# Substitutions in a nanobody against a Roadblock/LAMTOR2 protein

The target was a Roadblock/LAMTOR2 domain-containing protein from Archaeoglobales.

Target sequence: MISDVSKILKKILAIDGVIMSALYRIDGEILCAKTNVSSREVLTALYWLENQIKEMLYQISSRDLDEARFKFGKIVIILFPASKTTVIGVMIDEEASKYKIEIDIKTMCRKIGKLVSSF

Starting nanobody, numbered sequentially rather than by an antibody scheme: QVQLVESGGGSVQAGGSLRLSCAASGSGFSDFIMGWYRQAPGKQRELVAAIDSESSTIYADFVKGRFTISRDNAKNTVYLQMNSLKPEDTAVYYCKALIVDYDPDPEQYSYWGQGTQVTVSS

A model of the two together, with the target as the first chain:
């Protein structure tokens, strides 16, 4: 259910350095989003990702992609496939974008993938 | 539950103006990210503008400078002021609410209105 997805997105957001976590449908629609701050940069990232997902995810979903990464100065945005029809976006401070934190995020994204596969 | 009702659509000549309104029912409006989308025949629905709970705004490249999104939390309403309208702006305009809340979790995190038609003739 979407409320269980929301709880996992909140756990991702609670990781130090994570600024935003969101679930997107493969056509780009934002289904659920969590953020620690309201800012123009977060709003911009949310809707920039919506457009990128529309442009990319037919290609990504057919190719077994583990993740896509985009760097914007001090900010890193990572896309994780969640299911055949959904993607998770995470916005992270570059200084916090460390190997271990990203493993924890991937683990939580897999849990979301199992939840949304029954959609 | 959140219900969204758009109004203010209609027909106008190129260069004209329209103001769209979207009234939200239910609680929590002041915490929502509100957005306007549009869908022209045969095209995918696309973002026009969005506004967050602190009134920060973004606009799609094609409408920047001509349209203004705003909100009135006391009236649970988001607006889209559309100036200098072009025939290319002809579409059904949809209001969207995105819940980026803290607690308790709602049943749904996004809601759509039924849409309002905007027609711009040359």
């Amino acid at each position: 259910m979407i409320s269980d997805v929301s709880k996992i997105l909140k756990k991702i957001l609670a990781i130090d350095g994570v600024i935003m976590s969101a679930l997107y449908r493969i056509d780009g629609e934002i289904l659920c989003a969590k953020t620690n701050v309201s800012s123009r940069e977060v709003l911009t990232a949310l809707y920039w990702l919506e457009n990128q997902i529309k442009e990319m995810l037919y290609q990504i979903s057919s190719r077994d992609l583990d993740e896509a990464r985009f760097k914007f100065g001090k900010i890193v945005i990572i896309l994780f496939p969640a299911s055949k029809t959904t993607v998770i976006g995470v916005m992270i401070d570059e200084e916090a974008s460390k190997y271990k934190i990203e493993i924890d995020i991937k683990t939580m994204c897999r849990k979301i993938g199992k939840l949304v596969s029954s959609f | 539950q959140v219900q969204l009702v758009e109004s203010g659509g209609g027909s106008v000549q190129a260069g004209g103006s329209l103001r769209l309104s979207c009234a939200a029912s239910g609680s929590g409006f002041s915490d929502f990210i509100m957005g306007w989308y549009r869908q022209a025949p045969g095209k995918q629905r696309e973002l026009v503008a969005a506004i967050d709970s602190e009134s920060s705004t973004i606009y799609a490249d094609f409408v920047k400078g001509r349209f203004t999104i705003s909100r009135d939390n006391a009236k649970n309403t988001v607006y889209l002021q559309m100036n200098s309208l072009k025939p290319e702006d002809t579409a059904v305009y949809y209001c969207k609410a995105l819940i980026v809340d803290y607690d308790p979790d709602p049943e749904q995190y996004s809601y759509w209105g039924q849409g309002t038609q905007v027609t711009v003739s040359s």

All structures and binding effects described here were computed, not measured.

## I58V/I99L

In the starting binder, I58 of CDR2 lay against target L43, T44 and Y47, while I99 of CDR3 only grazed target A33. I58V/I99L was predicted to strengthen binding, and this mutant became the incumbent.

V58 kept the same partners, and L99 remained marginal. A smaller branched side chain apparently sufficed for this largely hydrophobic helix face, but the contacts neither explained the gain nor assigned it to either substitution.

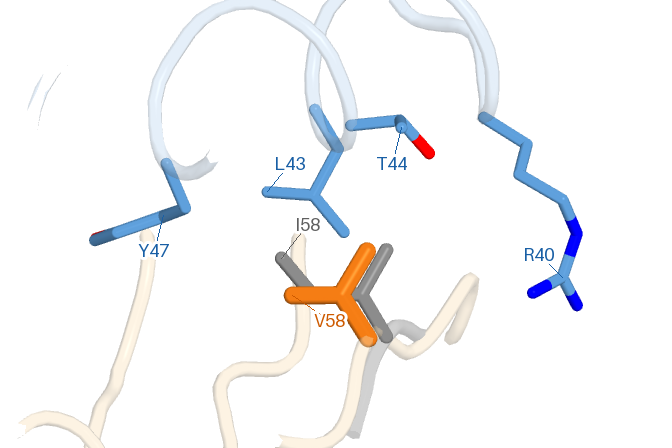
I58V with target R40, L43, T44 and Y47, showing the old side chain in gray, the new one in orange and target residues in blue. Here and below, any dashes link polar atoms that lie close in one sampled model; only those that persist from model to model count as bonds in the text.

## S56N

Binder S56, in CDR2, rested against target R40. Predicted binding after S56N was stronger, so the substitution was carried forward.

N56 retained R40 and also reached target S39. Its longer, neutral amide probably fitted this polar junction of loop and helix more fully than serine had.

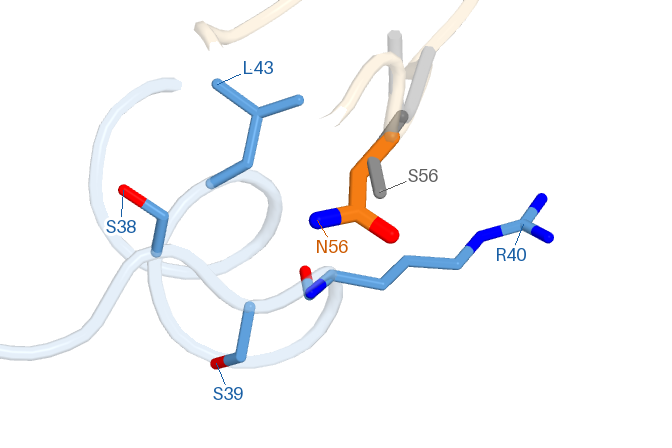
S56N with target S38, S39, R40 and L43.

## L98V/D103P

In the binder's CDR3, L98 touched target I30, whereas D103 had no lasting partner. Carrying L98V/D103P, the binder was about level with the incumbent in predicted binding, and the incumbent stayed.

V98 still met I30, and P103 made no stable contact. Binder S110 gained a hydrogen bond to the I30 backbone and contact with target L31, without any net benefit.

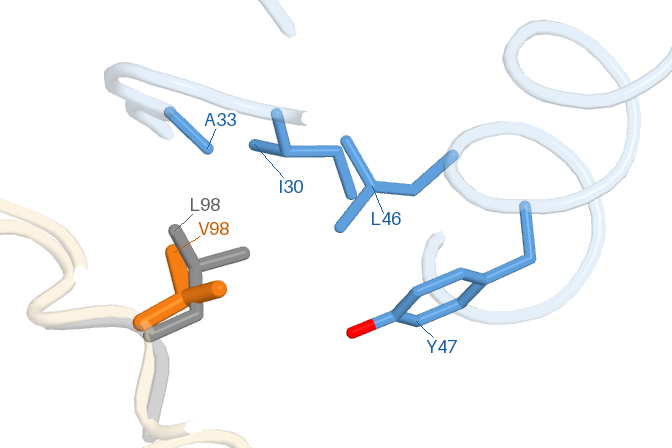
L98V with target I30, A33, L46 and Y47.

## D52P

Binder D52, in CDR2, sat against target L43. D52P was predicted to weaken binding greatly and was discarded.

P52 still touched L43, but its neighbors suffered: binder S53 lost its hydrogen bond to target S38, E54 lost contact with that same serine, and N56 left target R40. Proline restricts the backbone and lacks an amide hydrogen, so it probably distorted the loop.

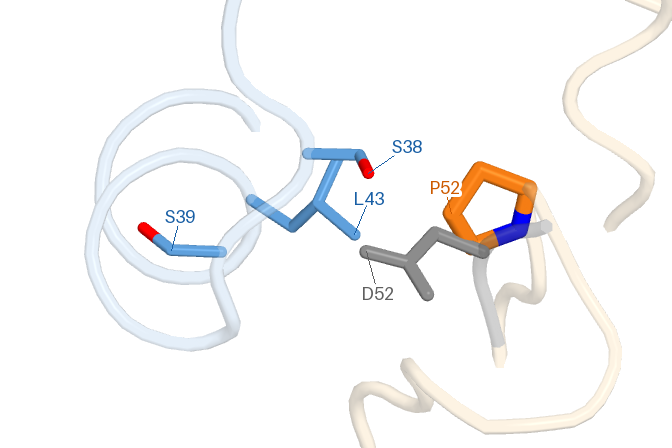
D52P with target S38, S39 and L43.

## N56E/E107Y

Binder N56 contacted target S39 and R40, while E107 in CDR3 merely brushed target I2. Computed binding after N56E/E107Y was weaker, and the incumbent was retained.

E56 kept S39 but lost R40, despite their opposite charges, and Y107 stayed peripheral. The hydrogen bond to target S38 passed from binder S53 to D52, and binder V58 lost target Y47. This suggested an unfavorable shift in CDR2, although neither substitution was tested alone.

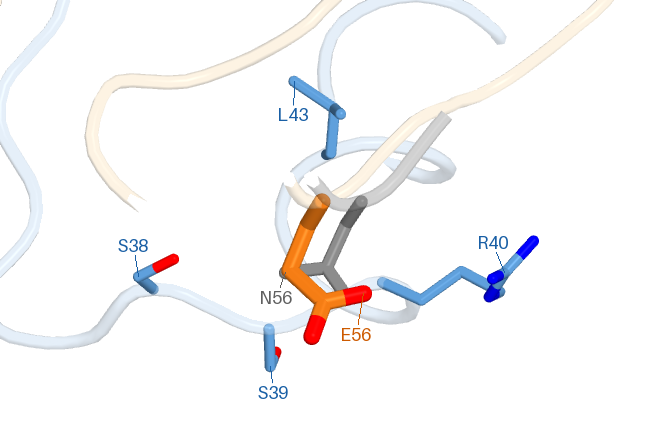
N56E with target S38, S39, R40 and L43.

## D105A/S110W

In the incumbent's CDR3, D105 touched target S3 and formed a salt bridge with target K10, while S110 skimmed target E29, I30 and L31. With D105A/S110W, the binder was essentially unchanged in predicted binding, and neither substitution was kept.

A105 retained S3 but could not form the salt bridge. W110 lay against target I2 and L31 and hydrogen-bonded to E29, while binder V100 lost target K34. Gains and losses may have canceled, or each may have mattered little.

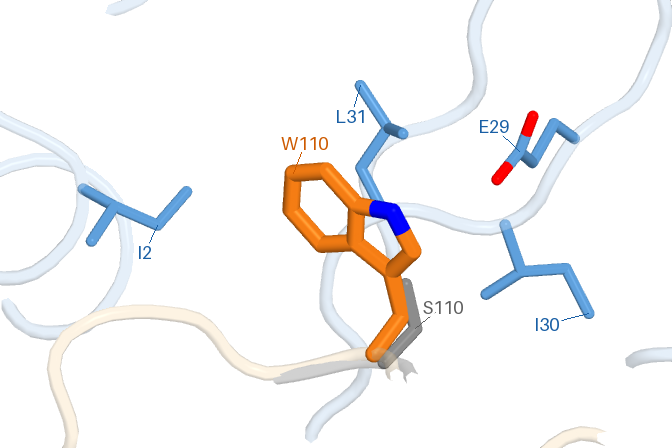
S110W with target I2, E29, I30 and L31.

## N56H/Y109R

Binder N56 adjoined target S39 and R40. Y109, in CDR3, nestled against target I2, S6 and C32 and hydrogen-bonded to S6. N56H/Y109R weakened modeled binding and was set aside.

H56 preserved the asparagine's partners, but R109 lost all of the tyrosine's and only grazed target L31. Losing the aromatic ring and its hydroxyl was the likelier cause, though a cost from histidine could not be excluded.

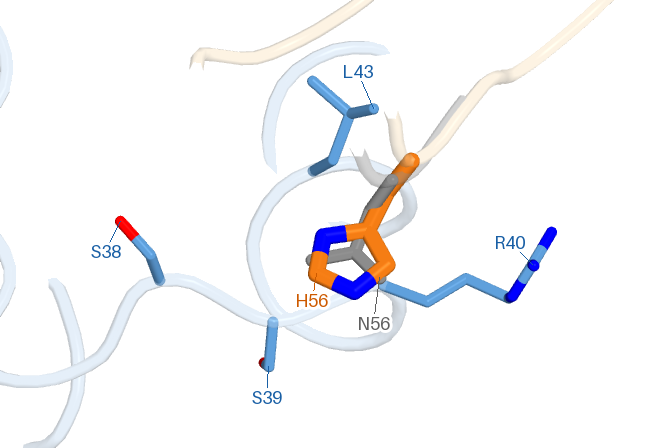
N56H with target S38, S39, R40 and L43.

## T57L/V58D

In the binder's CDR2, T57 made glancing contact with target R40 and L43, and V58 covered target L43, T44 and Y47. Predicted binding after T57L/V58D was far weaker, so the incumbent stood.

D58 held only L43. The backbone of L57 hydrogen-bonded to R40, and CDR3 gained contacts with target S6, A33 and T35, but binder S53, K96 and Y109 lost their hydrogen bonds to the target. Stripping water from a carboxylate beside a hydrophobic surface is costly, which plausibly contributed, although the paired substitutions prevented a firm assignment.

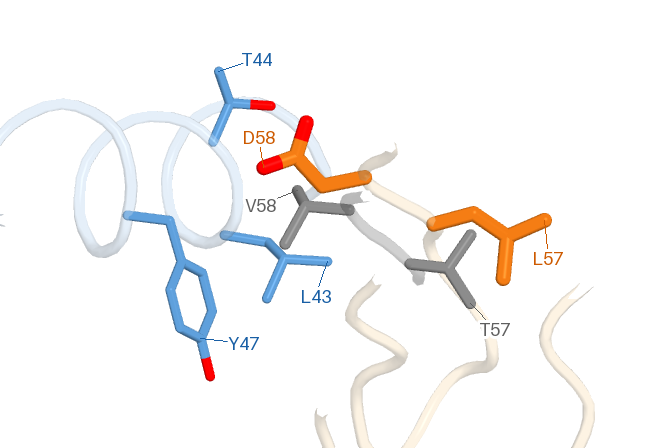
V58D and T57L with target L43, T44 and Y47.

## Y102H/S110D

Both CDR3 residues sat at the fringe of the interface, Y102 near target K10 and S110 near target E29, I30 and L31. Carrying Y102H/S110D, the binder roughly matched the incumbent in computed binding and did not replace it.

H102 had no lasting contact. D110 touched L31 but brought its negative charge close to E29. This edge may have been exposed enough for water to soften the repulsion.

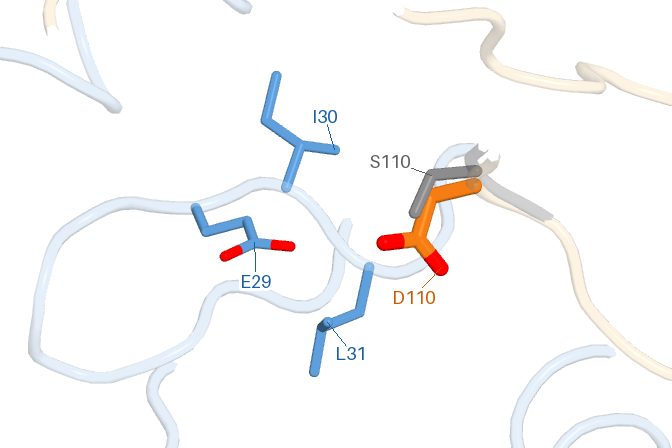
S110D with target E29, I30 and L31.

## D52M/Y102Q

Binder D52 leaned on target L43, and Y102 lightly touched target K10. D52M/Y102Q was predicted to weaken binding and was dropped.

M52 reached target S38 as well as L43, while Q102 found no steady partner. Binder S53 and E54 lost their interactions with S38, and N56 exchanged its packing against target S39 for a hydrogen bond to that residue's backbone. As with proline, replacing D52 seemed to unsettle CDR2, though Y102Q may have contributed.

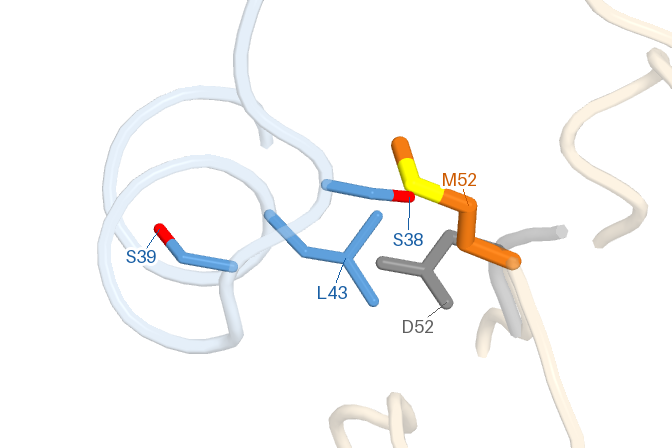
D52M with target S38, S39 and L43.

## I51R/N56T

In the binder's CDR2, I51 scarcely reached target L43, while N56 met target S39 and R40. Modeled binding after I51R/N56T was much weaker, leaving the incumbent in place.

R51 made no stable target contact, and T56 touched R40 and L43. Binder D52 left L43 and hydrogen-bonded to target S38, which binder S53 and E54 both lost. Residue 51 usually points into a nanobody's core, so arginine may have disturbed the loop's foundation, but its effect was not separated from threonine's.

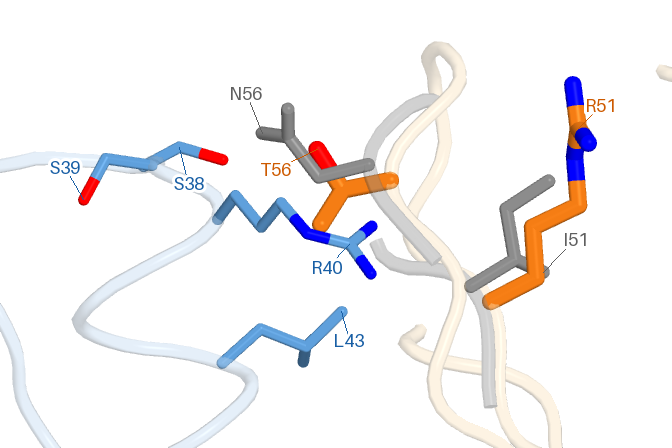
N56T and I51R with target S38, S39, R40 and L43.

## V100T/Y102P

In the binder's CDR3, V100 rested on target K34, and Y102 brushed target K10. With V100T/Y102P, the binder improved in predicted binding and became the new incumbent.

T100 made a backbone hydrogen bond to K34, P102 grazed the same lysine, and the intervening D101 gained a salt bridge with K10. Because the new bonds came from the backbone and an unchanged neighbor, the benefit probably arose from a reshaped loop. Neither substitution could be credited alone.

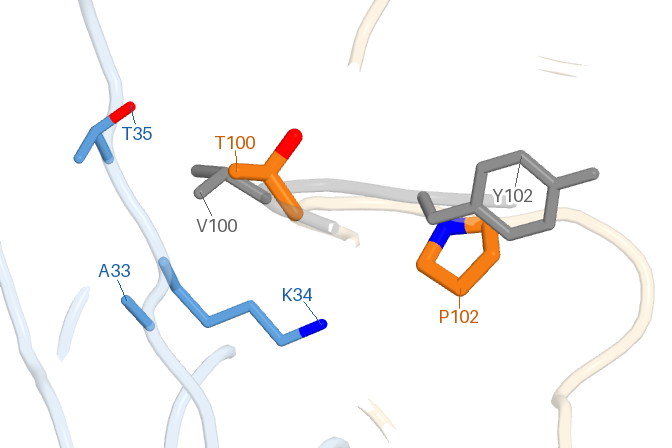
V100T and Y102P with target A33, K34 and T35.

## P106S/Q108D

Binder P106 and Q108, both in CDR3, had only faint contact with target I2. P106S/Q108D weakened predicted binding and was not adopted.

S106 still skimmed I2, D108 had no lasting partner, and binder D105 lost target S3. These small changes did not clearly explain the result, though removing a proline may have loosened the loop.

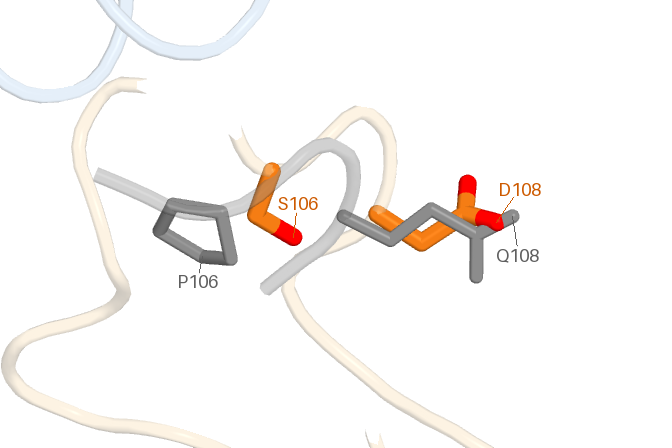
P106S and Q108D, with no target residue near enough to be drawn.

## T57I

Binder T57, in CDR2, lay just within reach of target R40 and L43. Computed binding after T57I was about the same, so threonine stayed.

I57 was equally peripheral, suggesting that this side chain contributed little. That tolerance of a hydrophobic residue also pointed, indirectly, to V58D as the main liability in T57L/V58D.

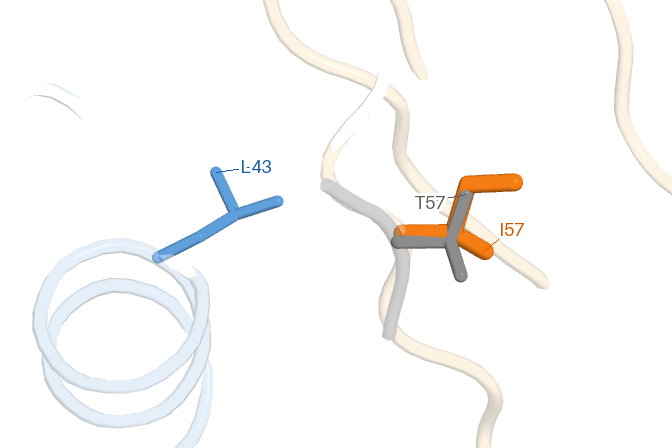
T57I with target L43.

## D101T

Binder D101, in CDR3, formed a salt bridge with target K10. Carrying D101T, the binder was impaired in predicted binding relative to the incumbent, which was kept.

T101 lost the salt bridge and made a backbone hydrogen bond to target K34, while binder D103 paired with K10 instead. Neither interaction made up the difference, suggesting that the negative charge was better placed at position 101.

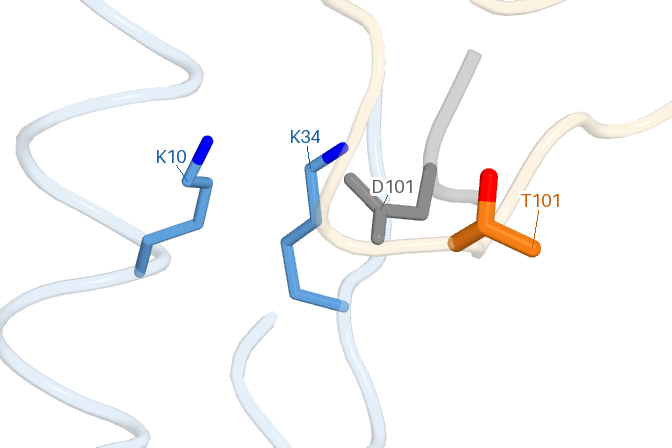
D101T with target K10 and K34.

## The final design and what the target wants

The best design carried S56N/I58V/I99L/V100T/Y102P. It was predicted to bind far better than the starting nanobody, and its interface was modeled with confidence.

Final sequence: QVQLVESGGGSVQAGGSLRLSCAASGSGFSDFIMGWYRQAPGKQRELVAAIDSESNTVYADFVKGRFTISRDNAKNTVYLQMNSLKPEDTAVYYCKALLTDPDPDPEQYSYWGQGTQVTVSS

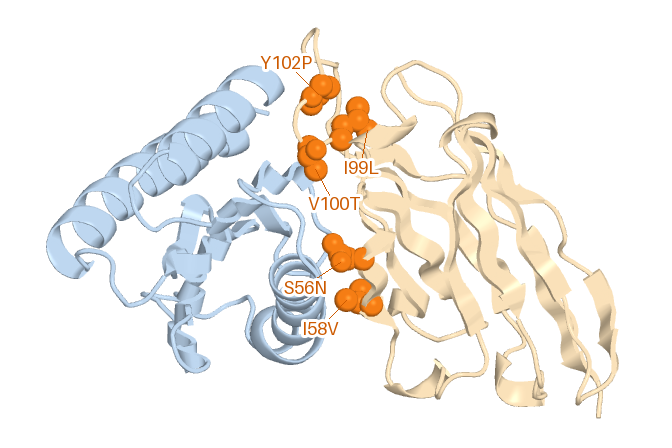
The whole final complex, with the target in pale blue, the binder in pale orange and side chains that differ from the start as orange spheres.

On the target helix bearing L43 and Y47, the predictions favored hydrophobic cover, supplied by binder I33, L47, A50 and V58. Beside it, they favored a neutral amide at binder position 56 and a CDR2 that retained D52. Every mutant that lost the hydrogen bond from binder S53 to target S38 fared worse.

In CDR3, the predictions favored T100 with P102, an acidic residue at 101 facing target K10, and probably tyrosine at 109 against target I2, S6 and C32. Binder K96 and L98 held target I30, while framework Y37, R45 and W112 hydrogen-bonded to target E50, K54 and E29, respectively. Of these five binder residues, only L98 was varied, and it tolerated valine within a pair.

The predictions argued against proline at binder position 52 and threonine at 101. Less directly, through paired substitutions, they disfavored charge at 51, 56 or 58, methionine at 52, arginine at 109, and P106S/Q108D. Positions 57 and 110 accepted changes without net gain, so added contacts alone were a poor guide to predicted binding.